Scientist: The binder covers a mostly helical surface, with nonpolar side chains, exposed backbone and a few charges, on an anti-sigma factor antagonist from a Rhodospirillaceae bacterium.

The target is: MEMNLEEVGSISRFILNGKLDAKGAEQIELRFTAAVSGRTKVAIDLAAVDYISSIGIRILVVAGKTVARRGGKLVMFSASETVAKILMAAGVTDFLPLLEDWAAASQSFA

The starting nanobody, numbered sequentially, is: EVQLVESGGGLVQAGGSLRLSCVASGIIIDDNLMAWYRQPPGNERDWVATILFDLTFYADSVKGRFTVSRDNAKNTLYLQMNSLEPEDTATYYCWDFDGKIWGQGTLVTVSS

This is the structural model for those sequences.
Amino acid sequence: MEMNLEEVGSISRFILNGKLDAKGAEQIELRFTAAVSGRTKVAIDLAAVDYISSIGIRILVVAGKTVARRGGKLVMFSASETVAKILMAAGVTDFLPLLEDWAAASQSFA
Amino acid sequence: EVQLVESGGGLVQAGGSLRLSCVASGIIIDDNLMAWYRQPPGNERDWVATILFDLTFYADSVKGRFTVSRDNAKNTLYLQMNSLEPEDTATYYCWDFDGKIWGQGTLVTVSS
Repeated sequence: MEMNLEEVGSISRFILNGKLDAKGAEQIELRFTAAVSGRTKVAIDLAAVDYISSIGIRILVVAGKTVARRGGKLVMFSASETVAKILMAAGVTDFLPLLEDWAAASQSFA
Repeated sequence: EVQLVESGGGLVQAGGSLRLSCVASGIIIDDNLMAWYRQPPGNERDWVATILFDLTFYADSVKGRFTVSRDNAKNTLYLQMNSLEPEDTATYYCWDFDGKIWGQGTLVTVSS
């Protein structure tokens, strides 16, 4: 699991690549959590994410709550059909919006 | 063998309360992502509530009325349902995310 951060205007785009499972979460959690803590417009790019486990979902949910406490918002976008079904089935997409693409994600902060 | 067994369903009048239980065997559910779904008669299963570690999430239709919880010592998931409405009539299912396991369901009927 790799993570890259890209600033696009006022929006922080976190680009994830690989599997966000127990091992993937361990590889990025400290850096991801630290980077999210100071931001209020956070977009998680899931286009290169192959799979997400309950531990991976927890990391995203905790990050979303951290951003929300600062008055911000965390959204996800560009999930594969498989990952989208996993996130929807887990019942977390009401709290972490899952959007179709970057255009929708950037508009959600307008 | 892993099993989830729901209980606590029944007939209740509108405004009443029920507590559903989901007893797990063959797995430890301590930190698992667990959820309650419901299937109204003639409809698809709808998400109701999720518990993930100590975090809880609810569908808008049940917020403030339903509470999901678990008792790790009893390996049991609960759904406390208060202020029940006829629209809450459904078969309620317990679900384990990582194991992809459903319970058999327990029927809740809310009469007006």

Colleague: All structures and binding effects here are a model's estimates, not measurements. Each design builds on the best design so far and is compared with it.

Scientist: What is the net effect of T50N/F57M on binding?

Colleague: A large predicted loss. In the binder's CDR2 loop, Thr50 hydrogen-bonds to the backbone of target Ala90, and Phe57 rests on target Val61, Val92 and Phe95. The variant has no reliable pose, so either swap could be responsible.

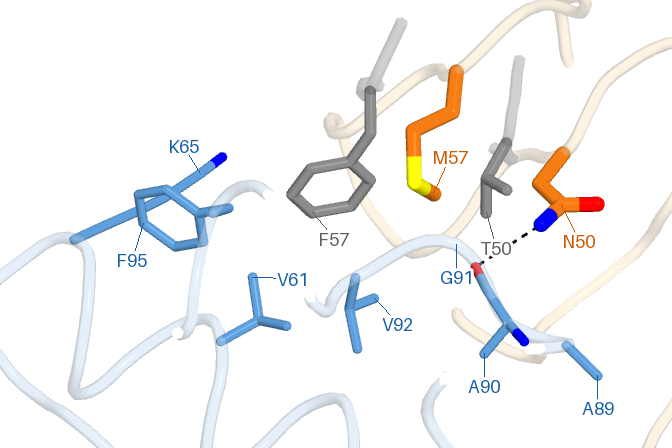
T50N/F57M near target Val61, Ala90 and Phe95, with old side chains gray, new ones orange and target residues blue. Only one of the repeated predictions is pictured each time, with dashes for its possible hydrogen bonds; a bond that most other predictions lack is treated as absent in the text.

Scientist: Would I regret ordering L52I/L55V/F57L?

Colleague: No, predicted binding improves, and these swaps carry forward. Binder Leu57 keeps the phenylalanine's nonpolar partners, while Ile52 narrows its contacts to target Arg58, and Val55 to target Lys65. Binder Asp54 gains a salt bridge to Arg58, and framework Trp47 reaches target Asp94. Smaller or branched side chains may let CDR2 settle better.

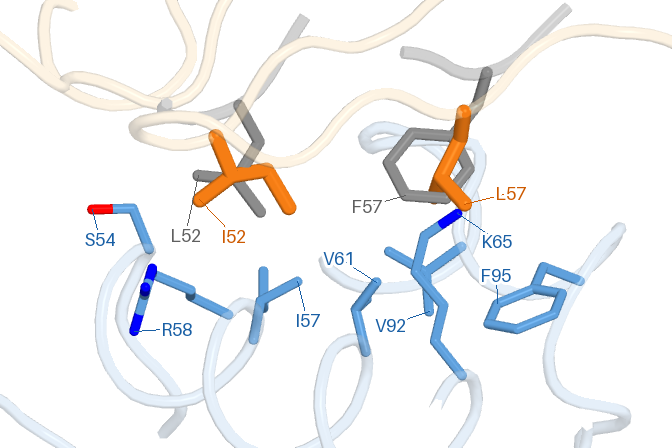
F57L and L52I near target Arg58, Val61 and Phe95.

Scientist: Does T50P/F97R/D98T improve on that?

Colleague: No, predicted binding falls sharply, with no dependable pose. Proline lacks the hydroxyl of binder Thr50. In CDR3, arginine puts a charge where Phe97 meets target Ser54 and Ile86, and threonine replaces Asp98, which hydrogen-bonds to that serine. Any of these could matter.

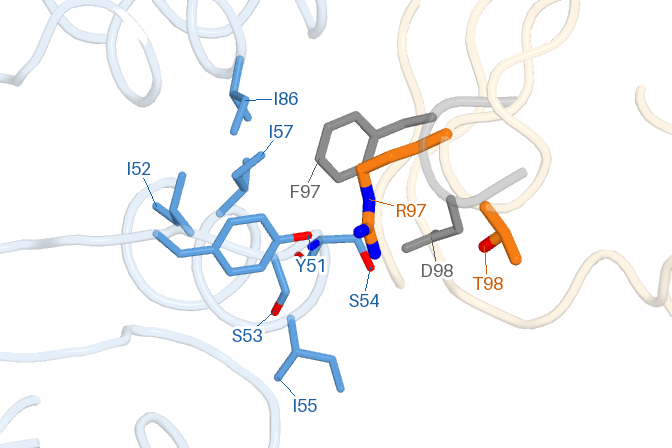
F97R and D98T laid onto the earlier design's pose, near target Ser54 and Ile86.

Scientist: Before I order F53L/D54F/L57D, does it hurt binding?

Colleague: Yes, badly, in the prediction, and no trustworthy pose emerges. Binder Phe53 and Asp54 both engage target Arg58, and phenylalanine cannot replace a salt bridge. Aspartate at binder position 57 would also face a nonpolar patch, where burying charge is costly.

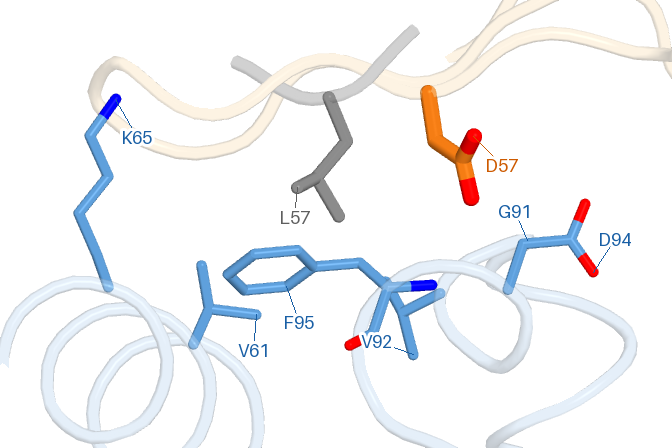
L57D near target Val61, Val92 and Phe95.

Scientist: What does I29T/F53A/D98N do to affinity?

Colleague: It reduces predicted affinity. Binder Ala53 only grazes target Arg58, where the phenylalanine lay against it. Binder Asn98 keeps the hydrogen bond to target Ser54, and the backbone of binder Asp31 adds another. Position 29, in CDR1, has no lasting contact either way. Losing the ring might contribute, but it isn't tested alone.

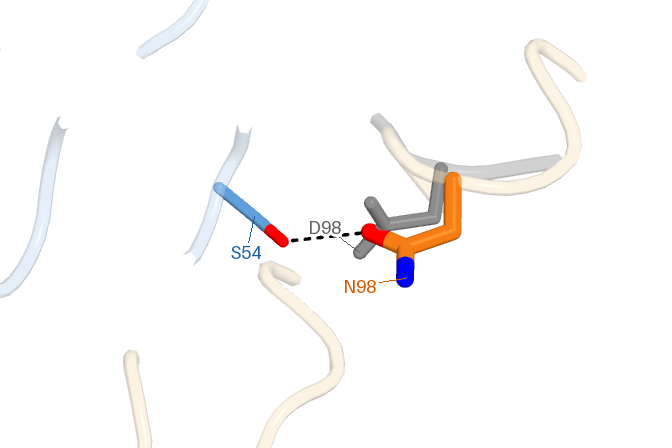
D98N beside target Ser54.

Scientist: What is the net effect of F97L/D98N/K100N?

Colleague: A predicted gain, making this the best design so far. Binder Leu97 retains target Ile86, but positions 97, 98 and 33 all lose touch with target Ser54. Binder position 100 stays off the interface. The contacts don't explain the improvement.

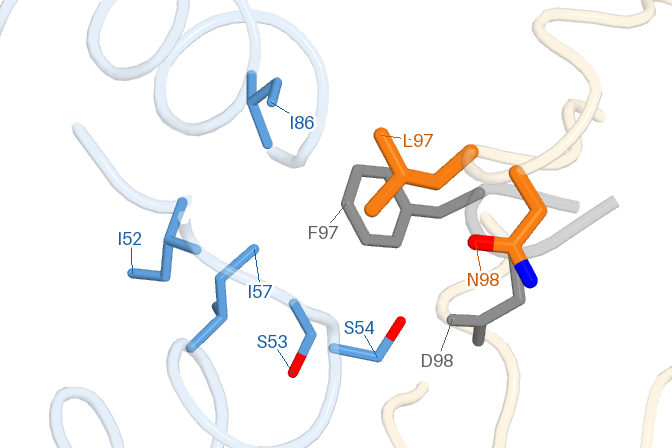
F97L and D98N near target Ser54 and Ile86.

Scientist: Is I52V/V55L something I'd regret ordering?

Colleague: Probably, as predicted binding worsens. In the current best model, binder Ile52 touches target Ser54, Ile57 and Arg58, and the shorter valine loses Ile57. Binder Leu55 adds target Lys65 to the valine's Arg58 and Val61, but the backbone hydrogen bond from binder Thr56 to Lys65 disappears. The longer side chain may displace the loop.

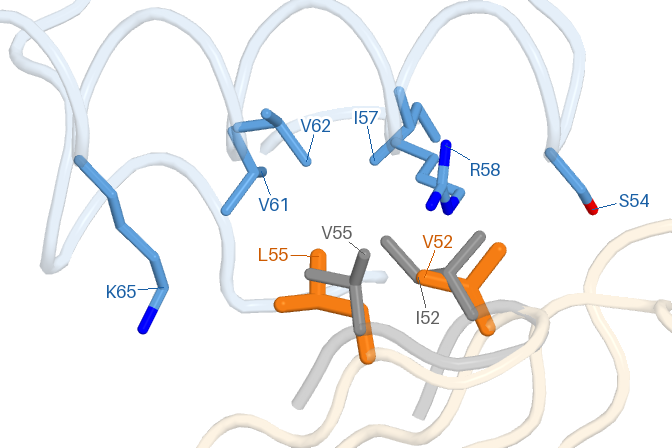
V55L and I52V near target Ile57, Arg58 and Lys65.

Scientist: Does L33V/V55I/L57I bind better?

Colleague: No, binding is predicted to decline. Binder Val33 trades target Ile57 and Ala90 for Ser54, and binder Ile55 shifts to target Val62 and Lys65. Binder Ile57 keeps target Phe95 but loses Val61 and Val92. Despite new contacts elsewhere, shape seems to matter as well as hydrophobicity.

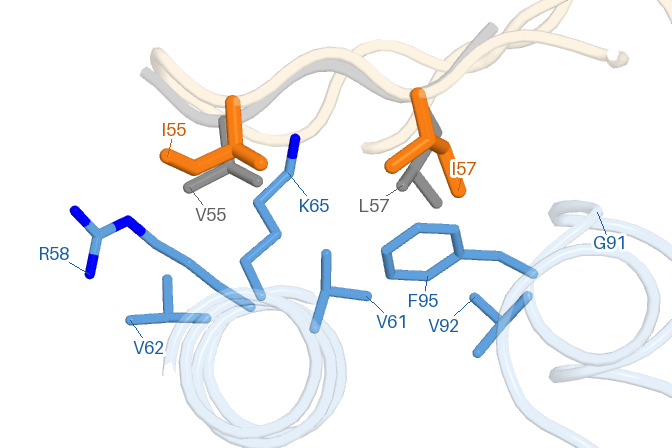
L57I and V55I near target Val61, Val62 and Phe95.

Scientist: Does I52V/L97F hurt binding?

Colleague: No, the prediction is essentially neutral, so it isn't kept. Binder Val52 again loses target Ile57, while binder Phe97 adds target Ser53 and Ser54 alongside Ile86. Either valine is tolerated, pointing to V55L in the earlier loss, or the ring compensates.

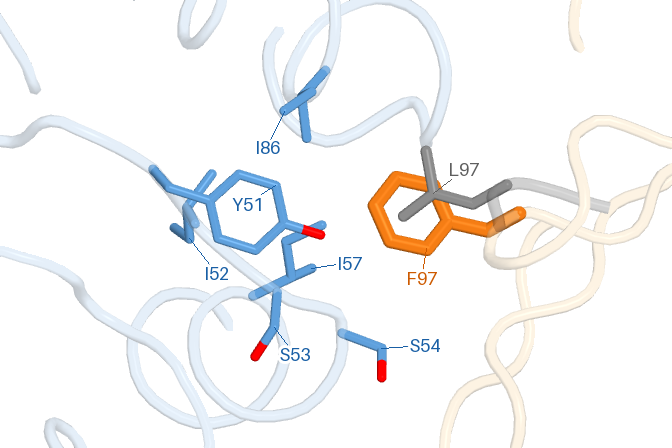
L97F near target Ser53, Ser54 and Ile86.

Scientist: What does N32D/L33N do to affinity?

Colleague: It greatly reduces predicted affinity. Binder position 32 makes no stable contact either way. Binder Leu33 covers target Ile57 and Ala90, whereas asparagine meets only Ser54. A polar amide is probably a poor cover for that nonpolar spot.

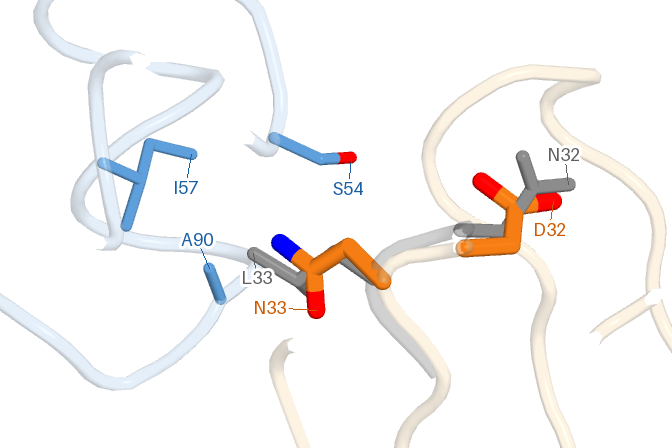
L33N and N32D near target Ser54, Ile57 and Ala90.

Scientist: And the net effect of T50I/I52D?

Colleague: A large predicted loss, without a credible pose. Isoleucine branches like binder Thr50 but has no hydroxyl to offer target Ala90. Aspartate at binder position 52 could attract target Arg58, but replaces nonpolar packing against target Ile57.

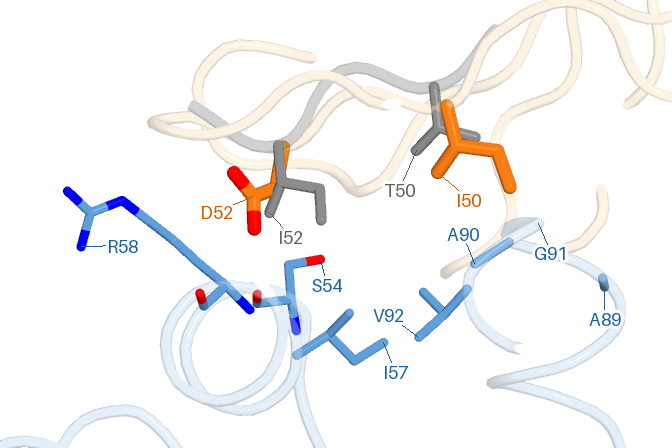
I52D and T50I laid onto the earlier design's pose, near target Ile57, Arg58 and Ala90.

Scientist: Would I regret L33F/T56R/L57M?

Colleague: Probably, as predicted binding is far worse and the pose is unresolved. Both binder leucines sit on nonpolar patches, where a bulky ring or flexible methionine may fit poorly. Binder Thr56 bonds to target Lys65 through its backbone, and arginine would bring like charges together.

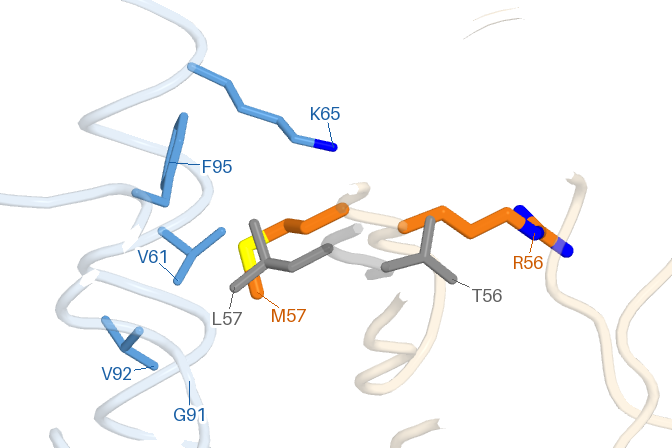
L57M and T56R near target Val61, Lys65 and Phe95.

Scientist: Does F53A/L97F improve binding?

Colleague: No, predicted binding is on a par, and the best design so far stands. Here binder position 53 only brushes target Arg58, with or without its ring. Binder Phe97 adds target Ser54 to Ile86. In this background, the ring at 53 looks dispensable.

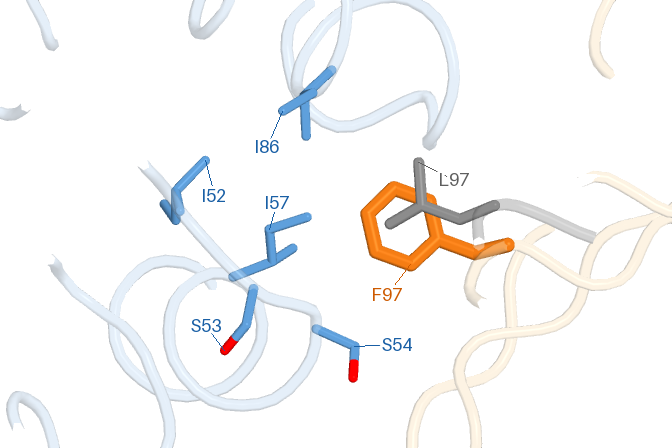
L97F near target Ser54 and Ile86.

Scientist: Before I order I52K/F53D/V55I, does binding suffer?

Colleague: Yes, heavily, according to the model. Binder Asp53 gains a salt bridge to target Arg58, but binder Lys52 loses target Ile57 and sits against that same positive arginine. Binder Ile55 keeps only target Val61, and binder Leu57 loses target Val92. The new bridge apparently cannot offset the poorer packing and possible repulsion.

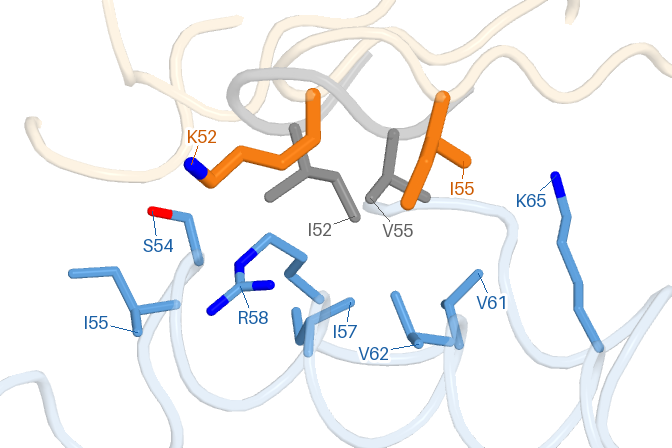
I52K and V55I near target Ile57, Arg58 and Val61.

Scientist: What does T50W/D54W/V55T do to affinity?

Colleague: It lowers predicted affinity sharply. Binder Trp50 reaches target Val61 and Val92 but gives up the hydrogen bond to Ala90. Binder Trp54 forfeits the salt bridge, and Thr55 trades target Val61 for Val62. Binder positions 33, 52 and 57 also lose contacts, suggesting the added bulk disturbs the fit.

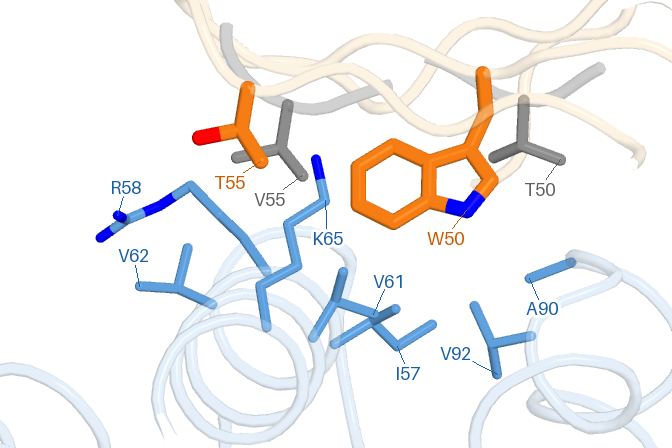
V55T and T50W near target Val61, Val62 and Ala90.

Scientist: What is the net effect of I52G/D54E?

Colleague: A large predicted loss. Glycine removes the side chain of binder Ile52, leaving only a glancing contact with target Ser54. Binder Glu54 keeps its charge, yet hardly reaches target Arg58, and binder Thr56 loses its bond to target Lys65. The salt bridge seems to depend on geometry as well as charge.

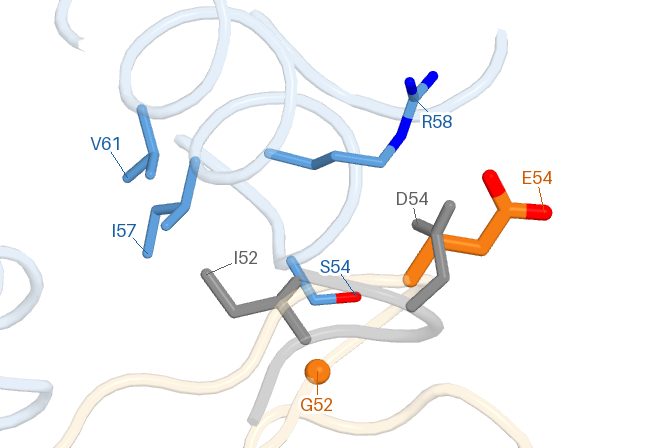
I52G and D54E near target Ser54, Ile57 and Arg58.

Scientist: Is D31N/N32M/T50W an order I'd regret?

Colleague: Probably, since predicted binding drops steeply, with no convincing pose. Binder positions 31 and 32 have little or no target contact beforehand. That makes replacing binder Thr50, with its bond to target Ala90, the likeliest cause, though this is an inference.

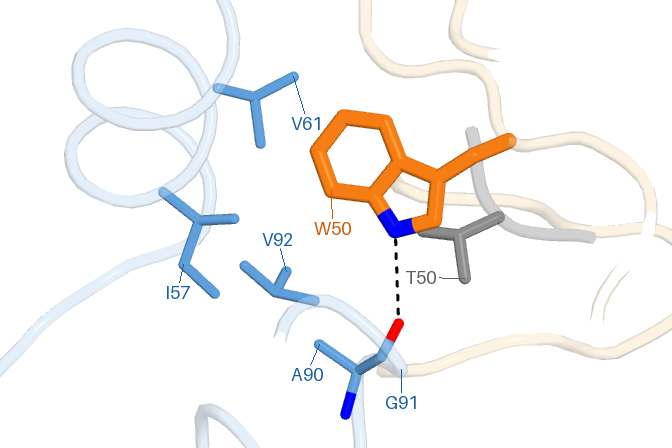
T50W near target Val61, Ala90 and Val92.

Scientist: Does D54W/L57Y/L97R improve binding?

Colleague: No, predicted binding declines greatly. Binder Tyr57 keeps the leucine's partners, adds target Gly91 and hydrogen-bonds to the backbone of target Ala90. However, binder Trp54 loses the salt bridge, and binder Arg97 only skims target Ile86 and nearby residues. Those losses could mask any benefit from tyrosine.

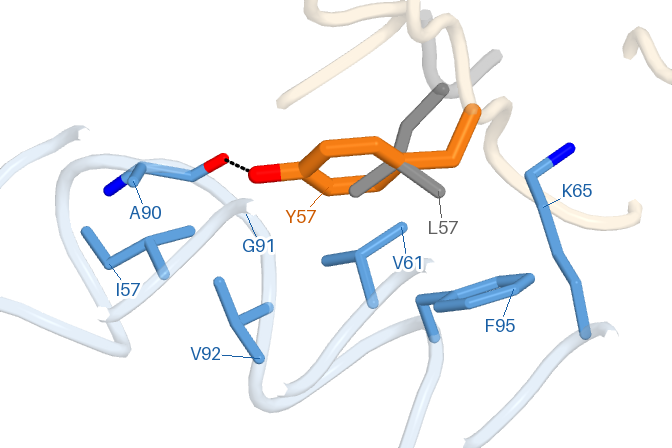
L57Y near target Val61, Ala90 and Phe95.

Scientist: Does I29T/G99R hurt binding?

Colleague: No, it is predicted to help, and both swaps are kept. Neither position holds a target contact before or after. Binder Asp31 gains a backbone hydrogen bond to target Ser54 and contact with target Ile55, and binder Leu33 regains Ser54, while positions 52, 55 and 97 shed some packing. The effect may be indirect, through loop shape. That Asp31 bond also appears in the weaker I29T/F53A/D98N design, so it guarantees nothing.

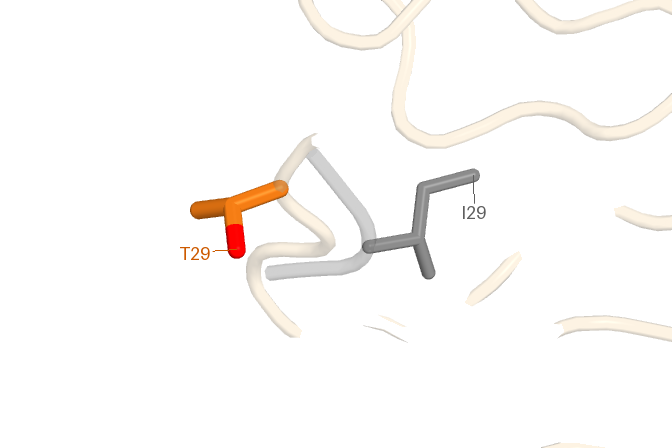
I29T with the old binder laid onto the new pose, and no target residue close enough to draw.

Scientist: Which design is best overall?

Colleague: The one just described, which carries I29T/L52I/L55V/F57L/F97L/D98N/G99R/K100N. It has a confidently modelled interface and far better predicted binding than the start.

Its sequence is: EVQLVESGGGLVQAGGSLRLSCVASGIITDDNLMAWYRQPPGNERDWVATIIFDVTLYADSVKGRFTVSRDNAKNTLYLQMNSLEPEDTATYYCWDLNRNIWGQGTLVTVSS

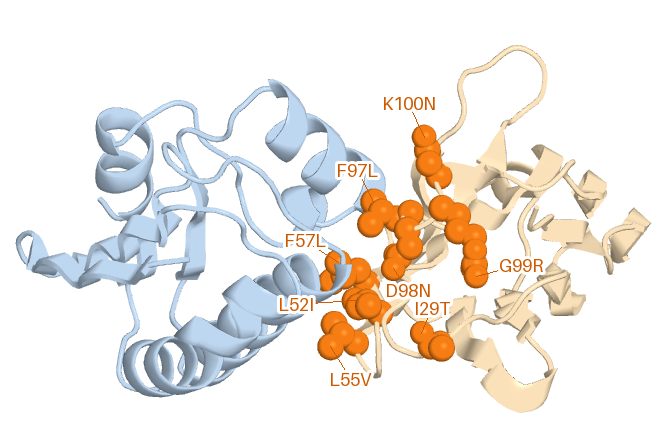
The final complex, with the target pale blue, the binder pale orange and side chains that differ from the start as orange spheres.

Scientist: So what does this target want from a binder?

Colleague: The predictions favor closely fitting nonpolar side chains: binder Leu33 on target Ile57 and Ala90, Leu57 on target Val61, Val92 and Phe95, and Val55 on target Val61. Binder position 52 suits isoleucine, or perhaps valine, beside target Arg58, and position 97 takes leucine or phenylalanine.

They also favor keeping binder Thr50 and Tyr37, which hydrogen-bond to the backbone of target Ala90 and Ala89 respectively, with binder Trp47 and Trp95 packed nearby. Target Ser54 finds hydrogen-bond partners in binder Asn98 and the Asp31 backbone. Binder Asp54 looks worth keeping, although its salt bridge isn't evident in the final model.

The predictions argue against replacing binder Thr50, putting charge at 52, 57 or 97, shortening Leu33 or making it polar, and adding bulk at 54. Because swaps always come in groups, these are patterns across designs, and no single swap's effect is isolated.